Design review of a minibinder against a Paenibacillus DUF4279 protein

The site on the DUF4279 domain-containing protein from Paenibacillus posed a problem of mixed chemistry. Its strands displayed aromatic rings alongside acidic and basic side chains, and lysine-rich and acidic stretches lay on its flanks. A binder had to cover the nonpolar surfaces while accommodating the charges and hydrogen-bonding groups around them.

Target sequence: MAYFCLFGDEFDPNHVTSILRIEPTNTAYKGDIINKKHRIKETSWTLGTDYEESLDVNHQLIKVVDMIRNKAKEINSIRIEHQLRIKFFIVIRIEEGKTPALYFDSDFIEFANMIHAEIDVDLYANPYNDEKLE

Starting minibinder, 92 residues: GPPPAPIDGRHLVELVEIARAEVEAAPEEDLPDQANLVLYILRHMEGLPPLFKREKAELEAAVASGRGIRETMRRILRAMRKFFELNGIRVQ

All structures and binding outcomes described here were predicted by computation, and none was measured in a laboratory.

In the starting model, the binder's N-terminal loop lay across the target's Tyr3 and Phe89. The beginning of its second helix met the target loop from Ile34 to His38, while the end of that helix joined the fourth helix around the target's Tyr124. Each trial made one edit to the best design so far and was judged against it.

Trial 1. Pro49→His was favored by the calculation and was carried forward. In the loop after the binder's second helix, proline had only grazed the target's Arg93, whereas histidine settled against the target's Asp130 and Leu133. Binder Leu48 also gained a backbone hydrogen bond to target Asn126, and binder Tyr40 reached target Ile40, although binder Phe84 lost contact with target Tyr124. The longer, polar side chain probably suited this partly acidic, partly nonpolar patch, and removing proline's backbone constraint may also have helped.

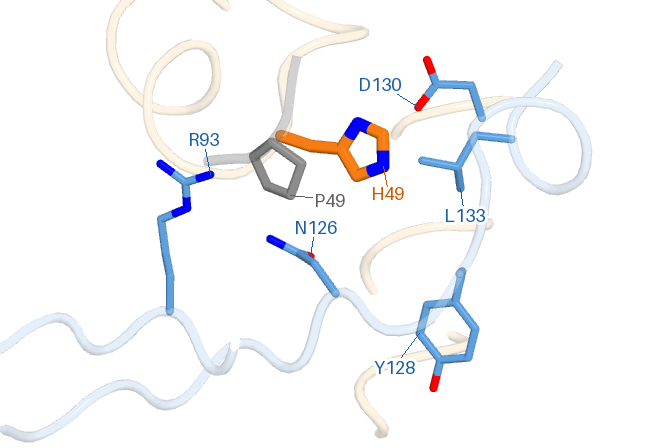
Pro49→His is shown with the old side chain in gray, the new one in orange, and target Arg93, Asn126, Asp130 and Leu133 in blue. Throughout, dashed lines are the polar contacts of just the one model drawn; some don't hold up in repeat predictions, and the text doesn't count them.

Trial 2. Ile89→Val made no appreciable difference to the calculation, so isoleucine stayed. In the binder's C-terminal loop, isoleucine had rested on the target's Tyr124, which the shorter valine scarcely reached. Binder Phe84 regained contact with that ring, while binder Phe83 left target Leu133. The neighboring nonpolar residues may have shifted enough to cover for the missing carbon.

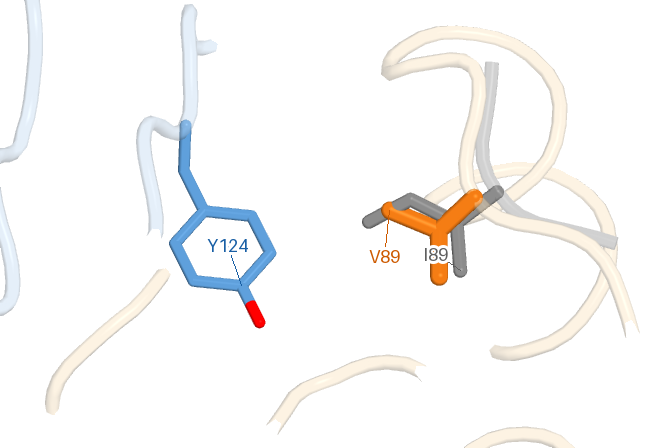
Ile89→Val is shown beside target Tyr124.

Trial 3. The calculation was indifferent to Pro3→Arg, and the edit was not kept. Near the binder's N-terminus, proline had lain against the target's Tyr3. Arginine exchanged that contact for a backbone hydrogen bond to target Asn26 and a salt bridge with target Asp50. Such charge pairs often yield little net benefit, because both partners must shed water and a flexible side chain must be held still.

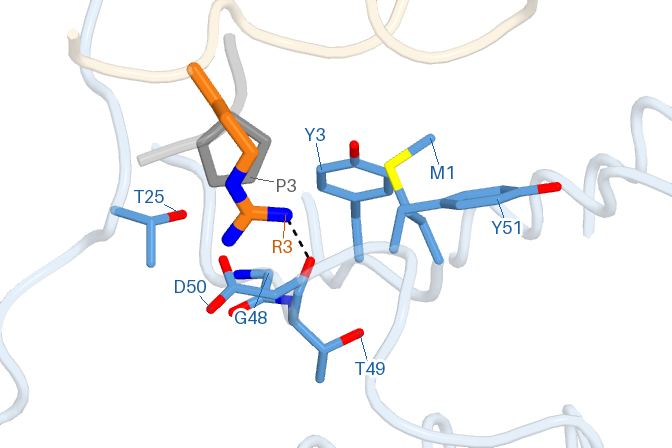
Pro3→Arg is shown with target Tyr3, Thr25, Asp50 and their neighbors.

Trial 4. Pro6→Met was disfavored by the calculation and was dropped. This proline in the binder's N-terminal loop had nestled among the target's Tyr3, Cys5 and Phe89. Methionine retained only the Phe89 contact, and binder Ala5 lost its backbone hydrogen bond to target Asn26. Since both side chains are nonpolar, shape was the likelier cause: a compact residue seemed to fit this aromatic patch better than a long, flexible one.

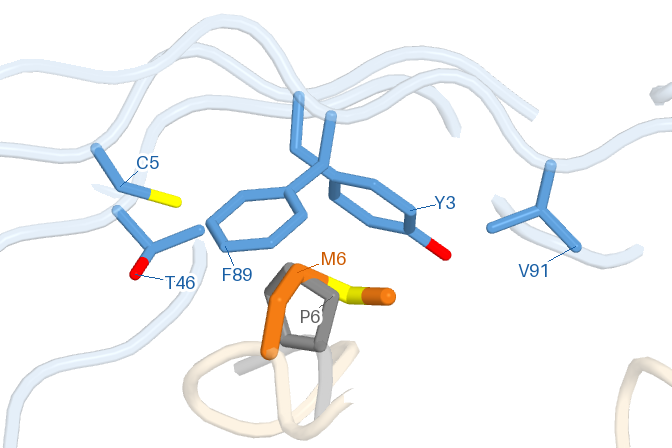
Pro6→Met is shown among target Tyr3, Cys5, Thr46, Phe89 and Val91.

Trial 5. Leu51→Lys was neither favored nor disfavored, and leucine remained. From the binder's third helix, leucine had touched the target's Leu133 and Glu134. Lysine lay along target Asp130 and Leu133 and formed a salt bridge with Glu134. In addition, binder Arg54 paired with target Asp130, and binder Phe84 returned to target Tyr124. Positive charge complemented this acidic stretch, but the added contacts brought no predicted advantage, perhaps because water competed for the same groups.

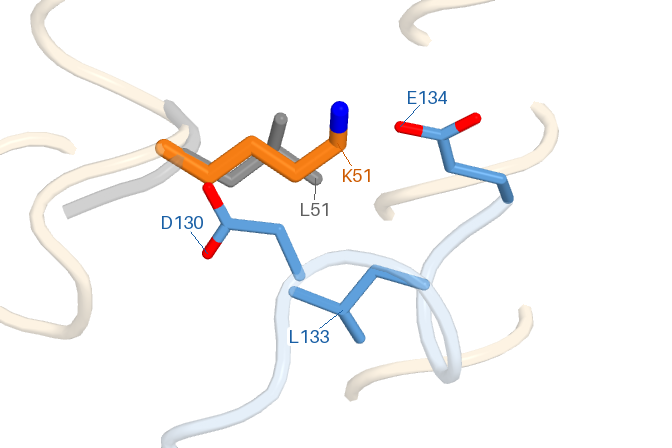
Leu51→Lys is shown with target Asp130, Leu133 and Glu134.

Trial 6. With Ala5→Tyr, the calculation came out about level, and the edit was set aside. Both residues made a backbone hydrogen bond from the binder's N-terminal loop to the target's Asn26. The tyrosine ring also leaned on target Ala28 and Thr46, but covering that extra surface apparently added little.

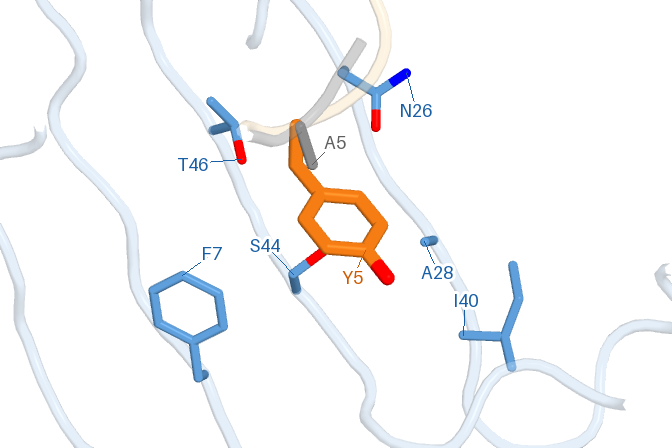
Ala5→Tyr is shown near target Asn26, Ala28, Ser44 and Thr46.

Trial 7. Asn36→Ala was neutral in the calculation and was not adopted. This position in the binder's second helix only brushed the target's Ile34 and Asn35 with either side chain, although binder Phe84 again picked up target Tyr124. The amide appeared to be doing little at the interface, which would explain why it could be spared.

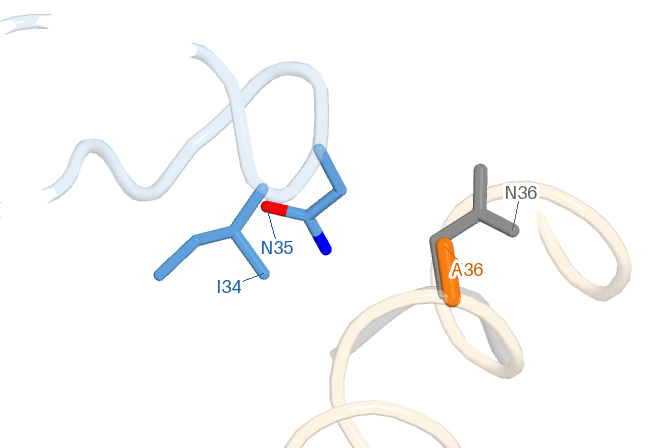
Asn36→Ala is shown next to target Ile34 and Asn35.

Trial 8. The calculation showed no preference for or against Pro3→Ala, so proline stayed. Alanine gave up the contact with the target's Tyr3 and made only glancing contact with target Thr25 and Asn26. Together with the arginine variant, this suggested that the contact between binder position 3 and target Tyr3 was dispensable.

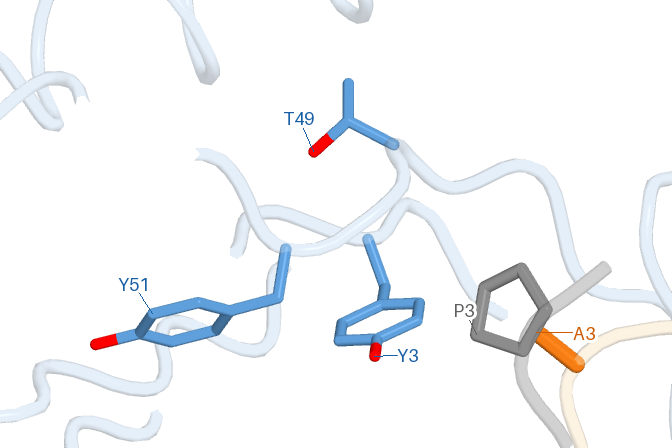
Pro3→Ala is shown with target Tyr3, Thr49 and Tyr51.

Trial 9. Leu48→Ser was strongly disfavored by the calculation and was rejected. At the end of the binder's second helix, leucine had pressed against the target's Tyr124 and made a backbone hydrogen bond to target Asn126. Serine still touched the ring but lost the hydrogen bond. Binder Gly9 also lost its backbone bond to target Asp122, and a new contact between binder Pro50 and target Arg93 did not compensate. A small hydroxyl side chain covers an aromatic ring poorly, and leucine's bulk had probably helped position the surrounding backbone as well.

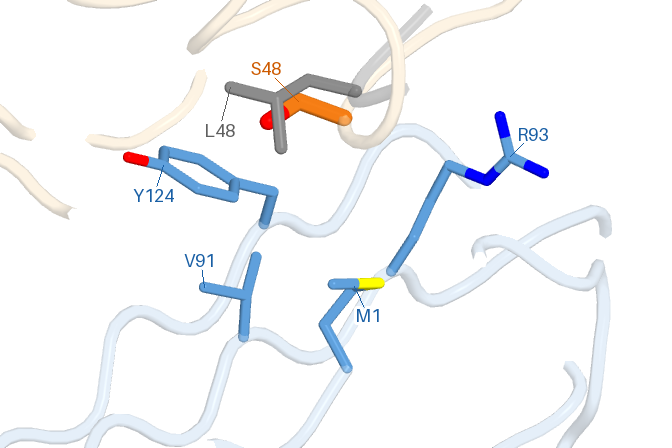
Leu48→Ser is shown with target Met1, Val91, Arg93 and Tyr124.

Trial 10. The calculation favored Asp8→Pro, which joined His49 in the best design so far. Just before the binder's first helix, aspartate had placed a negative charge close to the target's Asp120. Proline removed that charge and set its nonpolar ring against target Phe89. Binder Arg10 now formed a salt bridge with target Asp120, though it also came near the positively charged target Lys87. Relief of repulsion, new packing and a stiffer loop could each have contributed, and this trial did not separate them.

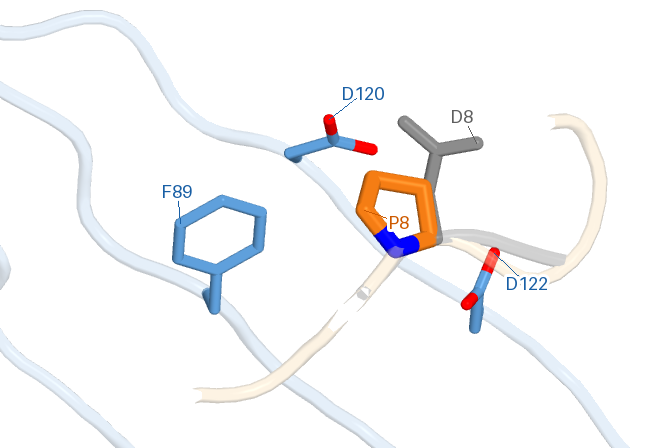
Asp8→Pro is shown beside target Phe89, Asp120 and Asp122.

Trial 11. Pro6→Ala left the calculated result essentially unchanged and was not retained. Like proline, alanine touched the target's Tyr3 and Phe89. Binder Pro3 and Ala5 lost their backbone hydrogen bonds to target Asn26, while Pro3 gained contact with target Thr25. Position 6 therefore seemed to need compactness more than proline's ring, and the earlier methionine penalty probably owed more to poor fit than to the lost hydrogen bond.

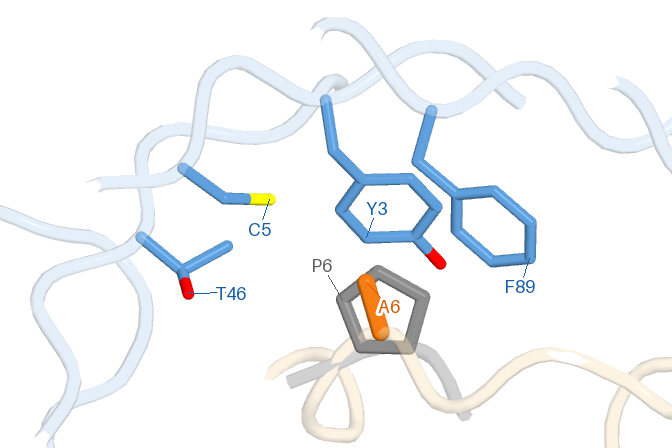
Pro6→Ala is shown among target Tyr3, Cys5, Thr46 and Phe89.

Trial 12. Lys82→Arg came out even with the best design so far, which kept its lysine. From the binder's fourth helix, either side chain lay against the target's Leu133. Arginine added a hydrogen bond to the backbone of target Lys132, while binder Pro3 lost its bond to target Asn26. The two long, basic residues seemed to serve the same packing role.

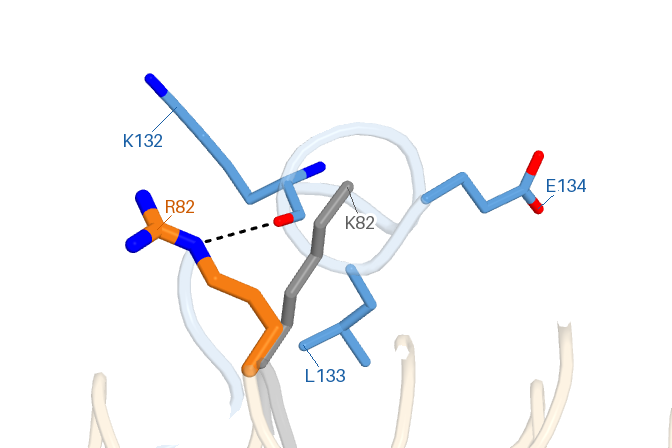
Lys82→Arg is shown with target Lys132, Leu133 and Glu134.

Trial 13. Neither gain nor loss was calculated for Ile89→Met, and it was passed over. Methionine rested on the target's Tyr124 as isoleucine had, with no change in contacts elsewhere. Taken with the valine result, this indicated that the position tolerated nonpolar side chains of several shapes.

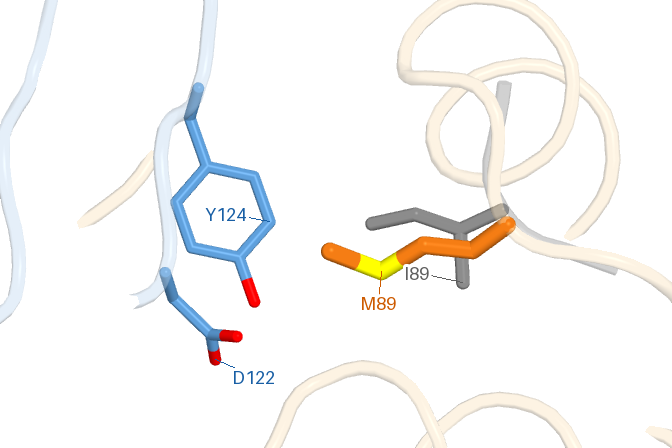
Ile89→Met is shown near target Asp122 and Tyr124.

Trial 14. Pro3→Ser had no clear effect on the calculation and was not carried forward. In this background, proline made a backbone hydrogen bond to the target's Asn26, and serine did the same. Charged, small nonpolar and small polar replacements had now all been neutral, suggesting that the side chain here mattered little.

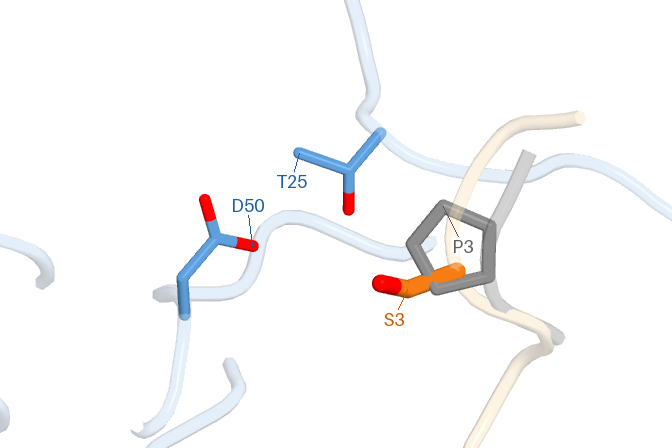
Pro3→Ser is shown with target Thr25 and Asp50.

Trial 15. The calculation heavily disfavored Asp33→Leu, so aspartate stayed. Early in the binder's second helix, aspartate had fitted against the target's Asn35 and Lys36, making a backbone hydrogen bond to the former and bonding to the backbone of the latter. Leucine touched the same residues but made neither bond. The binder's Gln34 gained a hydrogen bond to target Asn35, its Asn36 bonded to the backbone of target Ile34, and its Leu37 touched that isoleucine, yet these did not offset the loss. The target loop probably needed a well-placed hydrogen-bond acceptor, which a hydrocarbon side chain could not supply.

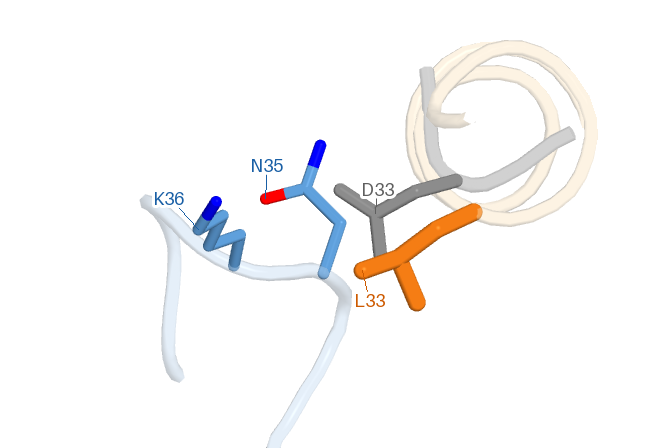
Asp33→Leu is shown against target Asn35 and Lys36.

Trial 16. Glu29→Asp was a neutral edit in the calculation and was left out. Neither residue, in the binder's second helix, made lasting contact with the target. Shortening the side chain while keeping its charge presumably changed little at the interface.

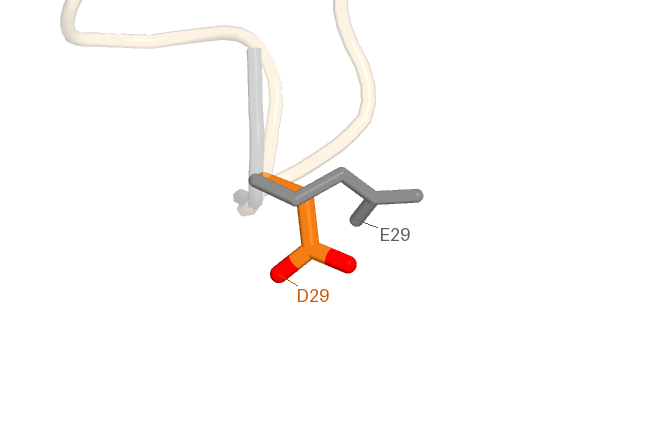
Glu29→Asp is shown with no target residue close enough to be drawn.

Trial 17. Gly47→Asp was about as acceptable to the calculation as glycine, which was retained. Near the end of the binder's second helix, both residues made a backbone hydrogen bond to the target's Arg93, and aspartate also touched target Met1. There was evidently room for a side chain, but the new carboxylate formed no salt bridge with the arginine.

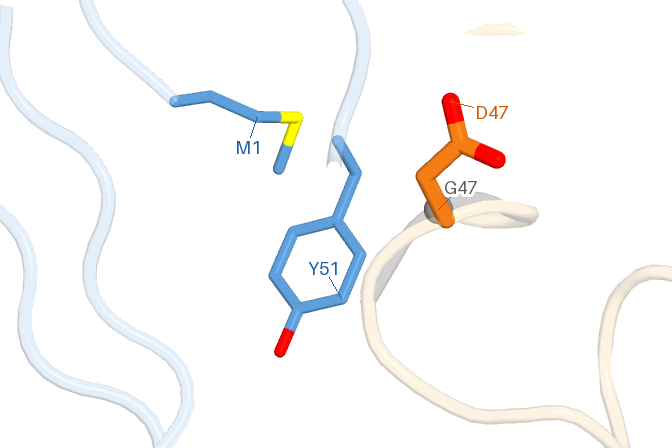
Gly47→Asp is shown with target Met1 and Tyr51.

The best design overall carried Asp8→Pro/Pro49→His. The calculation strongly favored it over the start, and its interface was predicted with confidence. In that model, binder His49 also formed a hydrogen bond with target Asp130.

Final sequence: GPPPAPIPGRHLVELVEIARAEVEAAPEEDLPDQANLVLYILRHMEGLHPLFKREKAELEAAVASGRGIRETMRRILRAMRKFFELNGIRVQ

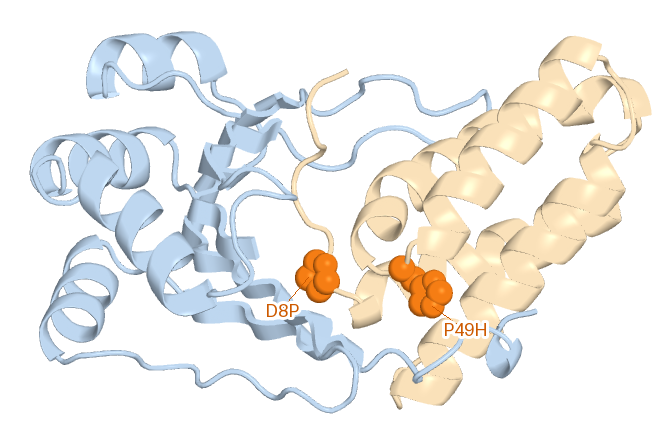
The whole final complex is shown with the target in pale blue, the binder in pale orange, and the side chains from Asp8→Pro/Pro49→His as orange spheres.

The predictions favored a binder that paired nonpolar cover for the target's aromatic residues with specific hydrogen bonds to its loops. The clearest preferences were for a bulky nonpolar residue at binder position 48, against target Tyr124, and for aspartate at binder position 33, bonded to the backbone of target Lys36. Compact residues suited the patch around target Tyr3 and Phe89: proline or alanine at binder position 6, and proline at position 8. Histidine was favored at binder position 49, where it reached target Asp130 and Leu133. Binder position 89 accepted each nonpolar residue tried, and extra contacts from positions 3, 5, 47, 51 and 82 brought no predicted gain. The choices to avoid, according to the predictions, were a small polar residue at 48, a hydrocarbon side chain at 33, a long side chain at 6, and a negative charge at 8 beside the target's Asp120.